# Minibinder mutations against a Chlorella O-succinylhomoserine (thiol)-lyase

The target was O-succinylhomoserine (thiol)-lyase from the Chlorella clade, possibly a single domain of it.

Target sequence: MASGGDSALKKLTITVGAANGHGVHALLPSEPAVCVVEVPGAQQARGQTKPGRQDKGGTQWGDSLEFEYEGGTPRALHVEVHGQLHGGAVDDLVGAGDVDLHEVLERGTKQVVEVTLTKGGRELGAVELCIQHRAMPDKQLG

Starting binder: MEIEADIEQNDKYVLLFILVREEEDGEEKEFYFKGVYYDGKLTFYYNGEEVGEEAFKEAGMREARRYEQLFYFYLLFFLFLVSLLQ

All structures here were modeled, so every effect on binding is a prediction rather than a measurement.

## The sheet facing target Val24 and Asp92

The first variant combined Leu19Glu and Lys34Ala in the starting binder, the initial reference. Leu19 had rested against target Gly23 and Val24, while Lys34 formed salt bridges with target Glu31 and Asp92. The result was a large predicted loss, with no reliable binding pose. Placing a charge against a nonpolar patch and removing the salt bridges could each have contributed.

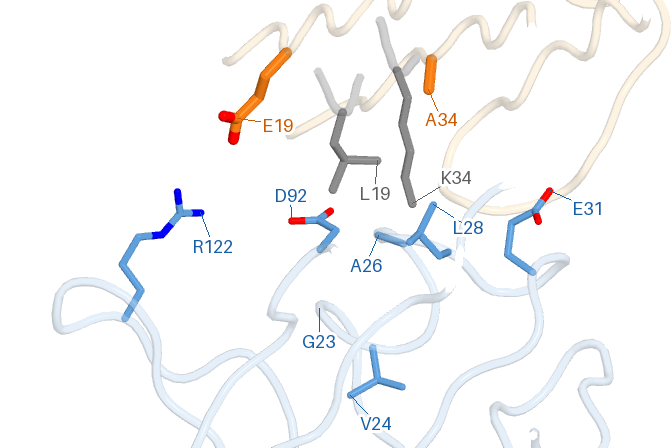
Leu19Glu and Lys34Ala near target Gly23, Val24, Glu31 and Asp92, with old side chains gray, new ones orange and target residues blue. Throughout, dashed lines are the polar contacts of just the one model drawn; the description keeps to bonds found in a majority of the models.

Ala5Val enlarged a strand 1 residue that only grazed target Val24. Predicted binding was essentially unchanged. The valine made no lasting contact, suggesting that this position contributed little.

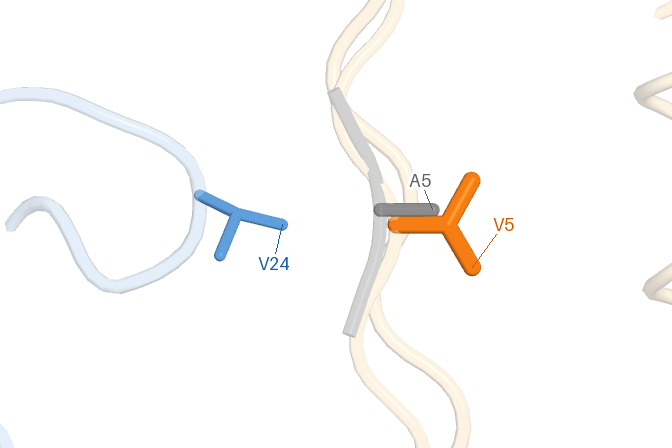
Ala5Val beside target Val24.

Phe17Met replaced a strand 2 ring lying against target Val24, His25 and Asp92. This too was predicted to be neutral. Methionine kept the Val24 and His25 contacts, while binder Leu15 traded target Val90 for Asp92. The ring was apparently dispensable.

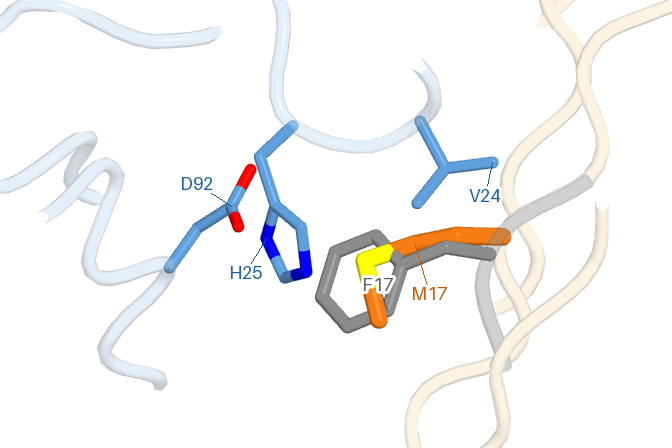
Phe17Met with target Val24, His25 and Asp92.

Phe17Met was then paired with Lys34Met, which removed the charge facing target Glu31 and Asp92. The pair was expected to hurt, and its pose was uncertain. Since Phe17Met alone had been tolerated, losing the lysine was the likelier cause.

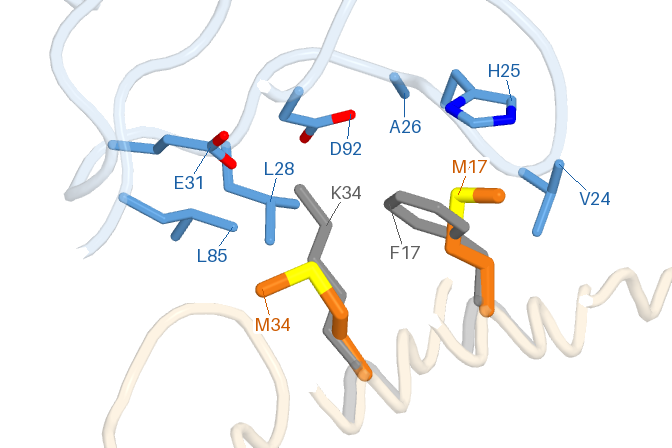
Phe17Met and Lys34Met overlaid on the reference pose, near target Val24, His25, Glu31 and Asp92.

Ile18Arg changed a strand 2 residue with only marginal contact to target Val24. A large predicted loss followed, and the model found no convincing pose. That faint contact did not explain it, though the isoleucine may have supported the binder's own fold.

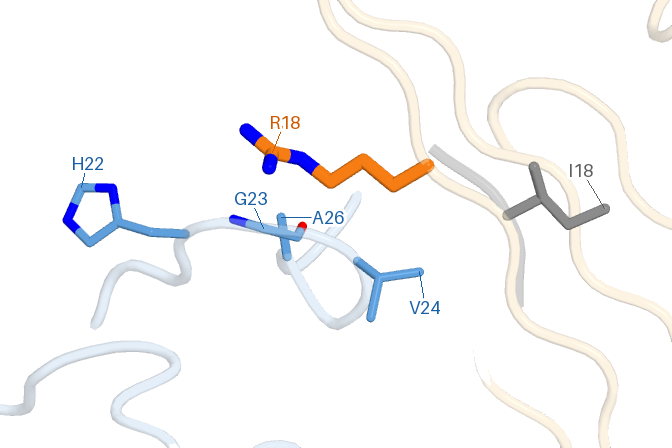
Ile18Arg overlaid on the reference pose, near target His22, Gly23, Val24 and Ala26.

Lys34Ser, on its own, shortened the strand 3 side chain that reached target Glu31 and Asp92. It was expected to hurt badly and again left the pose unresolved. This isolated the lysine's importance, probably as a long, positive partner for the acidic patch.

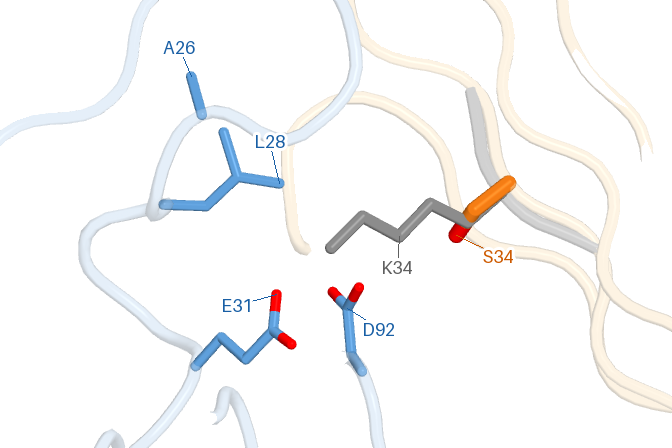
Lys34Ser overlaid on the reference pose, with target Leu28, Glu31 and Asp92.

Tyr13Phe removed the hydroxyl from a ring contacting target Val90, and the accompanying Lys34Tyr replaced the salt-bridging lysine. Together they gave a predicted loss, without a dependable pose. That fitted the other Lys34 replacements, but left the effect of Tyr13Phe unknown.

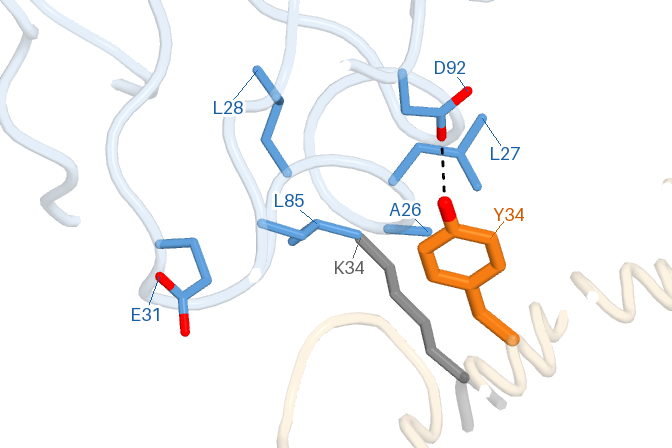
Lys34Tyr near target Leu28, Glu31, Leu85 and Asp92.

## Strand 1 and the loop at position 48

Asp6Glu came with Leu19Met. Asp6 had hydrogen-bonded to target His25 and paired with Arg122, while Leu19 covered target Gly23 and Val24. Neither a gain nor a loss was predicted. Glu6 kept the hydrogen bond but lost the salt bridge, and Met19 preserved the packing, so these conservative changes seemed tolerable together.

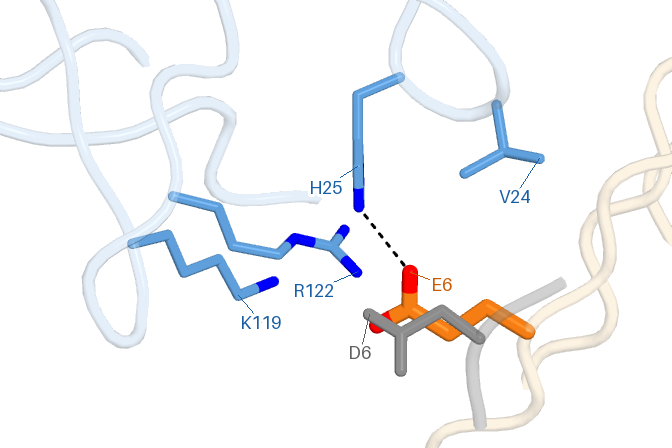
Asp6Glu with target His25, Lys119 and Arg122.

The next variant carried Glu8Asn and Gly48Tyr. Glu8 had formed a salt bridge with target Lys119, and the backbone of Gly48 had hydrogen-bonded to target Ser30. This produced a large predicted gain and became the reference.

Tyr48 lay against target Ala26, Leu28 and Pro29 and hydrogen-bonded to the backbone of His25, whereas Asn8 only brushed target Asp91. The binder also shifted. Its Glu4 reached target Arg122, Asp6 left target His25 and paired with Lys119, Tyr13 gained target Ala89, and Phe17 left target Val24 and His25. A ring covering nonpolar surface and anchored by its hydrogen bond was a plausible explanation, but neither mutation was tested alone.

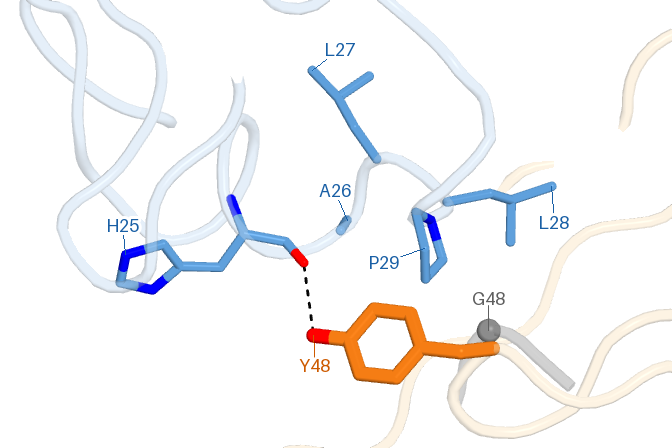
Gly48Tyr with target His25, Ala26, Leu28 and Pro29, the earlier binder overlaid on the variant's pose.

## Around target Val90 and Arg122

Val36Leu lengthened a strand 3 residue that sat just within reach of target Leu85, His86 and Val90. The mutation was expected to hurt. Leu36 did pack against Val90, but binder Tyr13 lost target Ala89, so the extra bulk may have disturbed neighboring packing.

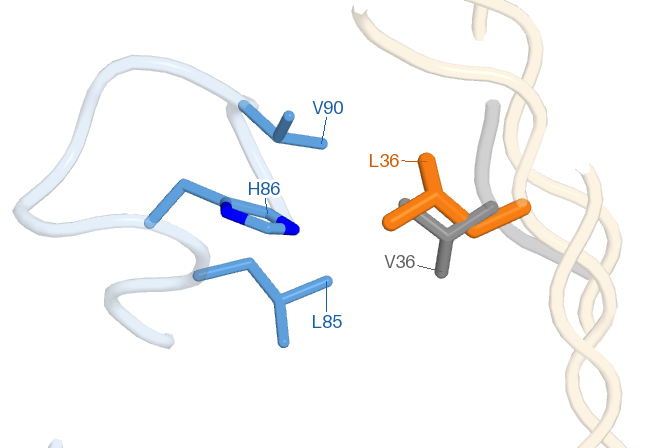
Val36Leu with target Leu85, His86 and Val90.

Glu4Asp shortened a strand 1 acid that leaned on target Arg122. It gave a predicted gain and was carried into the reference. Asp4 formed a salt bridge with Arg122 and also contacted target Leu124. The shorter chain probably placed the same charge more favorably, even though binder Arg21 now sat near the like-charged Arg122.

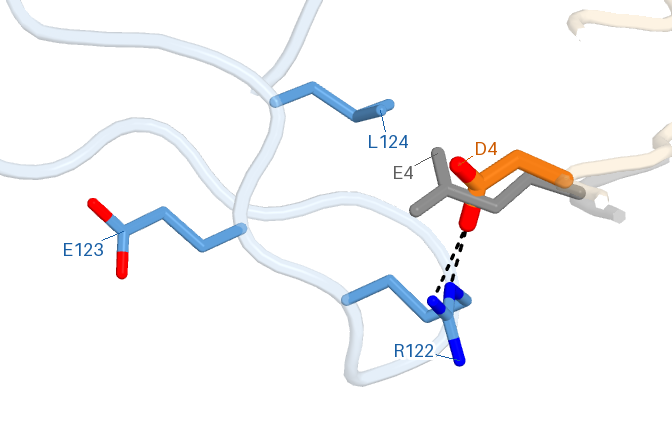
Glu4Asp with target Arg122, Glu123 and Leu124.

Next door, Ile3Glu put an acid where isoleucine had scarcely reached target Arg122. The predicted loss was large, and no trustworthy pose emerged. The contacts offered little explanation. Because neighboring strand residues point in opposite directions, Ile3 may have faced the binder's core.

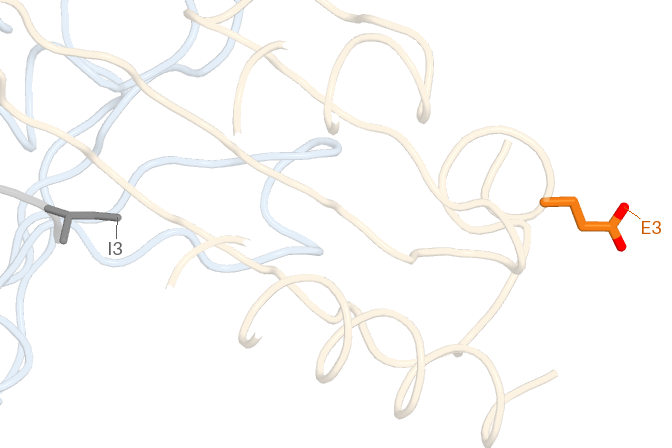
Ile3Glu overlaid on the reference pose, with no target residue close enough to draw.

Tyr13Ile replaced a strand 2 residue that now covered target Ala89 and Val90 and hydrogen-bonded to the backbone of Asp91. It was expected to hurt considerably. Isoleucine retained only Val90, and added packing by binder Lys34 and Tyr48 did not compensate. The site seemed to need tyrosine's reach, and perhaps its hydroxyl.

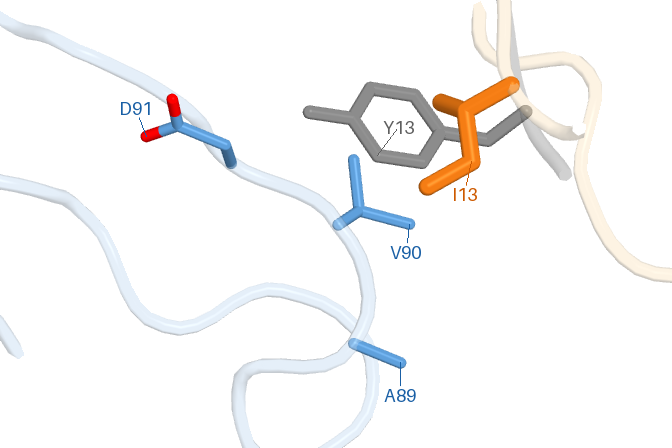
Tyr13Ile with target Ala89, Val90 and Asp91.

## Strands 2 to 4, from target His22 to Asp92

Glu30Asp shortened a strand 3 residue that rested on target His22. A large loss was predicted. Asp30 had no persistent target contact, and binder Arg21 also lost His22. Here the length of glutamate seemed to matter, possibly for holding that edge of the interface together.

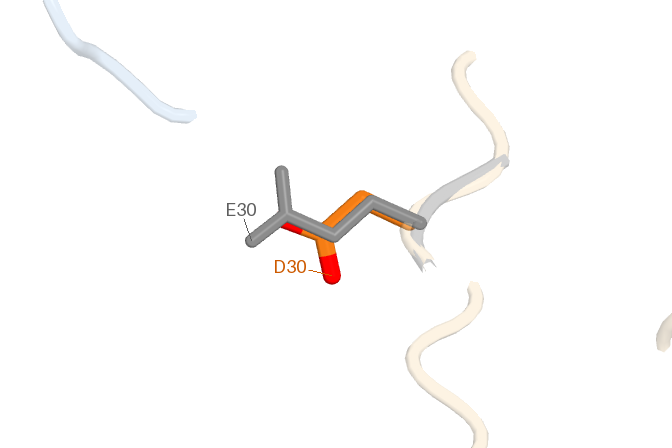
Glu30Asp, the earlier binder overlaid on the variant's pose, with no target residue close enough to draw.

Phe17Asn made a small polar residue of a ring that, in the shifted pose, contacted target Ala26. It was expected to help and joined the reference. Asn17 hydrogen-bonded to target Asp92, binder Leu19 picked up Ala26, and binder Asp4 hydrogen-bonded to target His22. Binder Arg21 no longer crowded target Arg122, and Lys34 gained packing on target Leu28 while losing its salt bridge to Glu31. An amide probably suited the nearby carboxylate better than phenylalanine did, or than methionine had in the earlier pose.

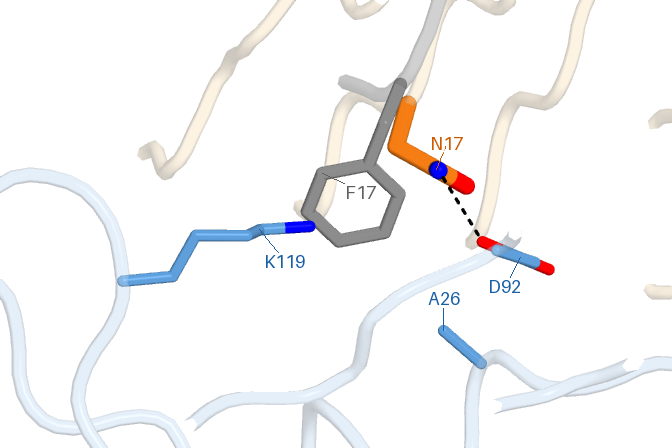
Phe17Asn with target Ala26, Asp92 and Lys119.

Tyr45Glu exchanged a strand 4 ring lying on target Leu28 for an acid. This brought a large predicted loss. Glu45 merely skimmed target Ser30 and Leu85, and the binder moved. Its Tyr13 gained target Asp91, but Asp4 lost target His22 and Leu124, and Leu19 lost His22. A carboxylate was presumably a poor cover for the leucine.

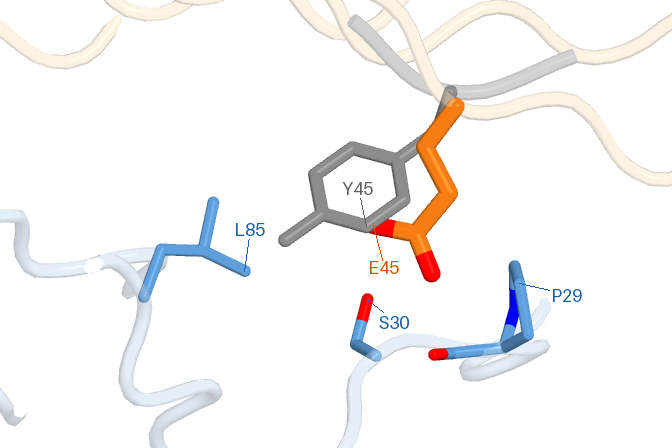
Tyr45Glu with target Pro29, Ser30 and Leu85, the earlier binder overlaid on the variant's pose.

Leu19Ala was combined with Val36Arg. Leu19 had been packed against target His22 and Ala26, while Val36 lightly touched target Leu85, His86 and Val90. The combination was expected to hurt substantially. Arg36 formed salt bridges with target Glu31 and Asp92, but binder Lys34 lost its own to Asp92. Binder Tyr13 and Tyr38 both lost target Ala89, and Ala19 kept only a trace of contact with His22. Arginine may have displaced existing contacts while alanine left a gap, though their shares could not be separated.

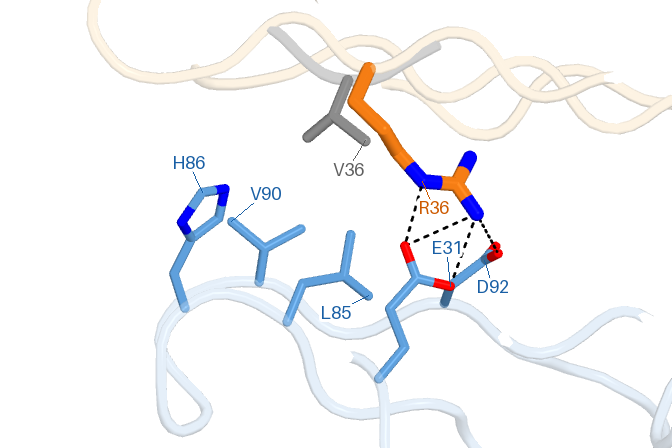
Val36Arg with target Glu31, Leu85, His86, Val90 and Asp92.

## What this target wants from a binder

The best design carried Glu4Asp, Glu8Asn, Phe17Asn and Gly48Tyr. It showed a large predicted gain over the start, with a confidently modeled interface.

Final binder: MEIDADINQNDKYVLLNILVREEEDGEEKEFYFKGVYYDGKLTFYYNYEEVGEEAFKEAGMREARRYEQLFYFYLLFFLFLVSLLQ

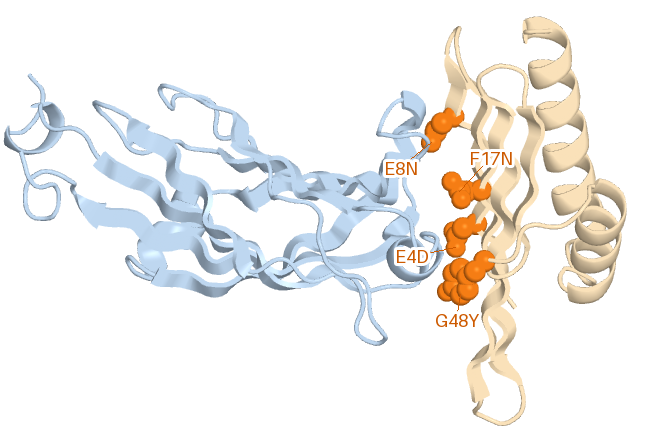
The final complex, with the target pale blue, the binder pale orange and side chains that differ from the start as orange spheres.

The predictions favored tyrosines over the target's nonpolar patches. Binder Tyr45 and Tyr48 covered target Leu28, with Tyr48 also reaching Pro29 and the His25 backbone, although it was only tested alongside Asn8. Binder Tyr13 covered target Ala89 and Val90, accompanied by Leu15 on Val90 and Tyr38 on both. Binder Leu19 and Tyr32 met target Ala26, and position 19 appeared to suit a sizeable hydrophobic side chain.

For the charged patches, the models favored well-placed partners. Target Asp92 took a salt bridge from binder Lys34 and a hydrogen bond from Asn17. On strand 1, the short acids Asp4 and Asp6 paired with target Arg122 and Lys119, respectively.

The predictions argued against replacing binder Lys34, enlarging Val36, shortening Glu30, or giving up the rings at positions 13 and 45. They also disfavored charges in place of Ile3 and Ile18, even though both residues made little contact with the target.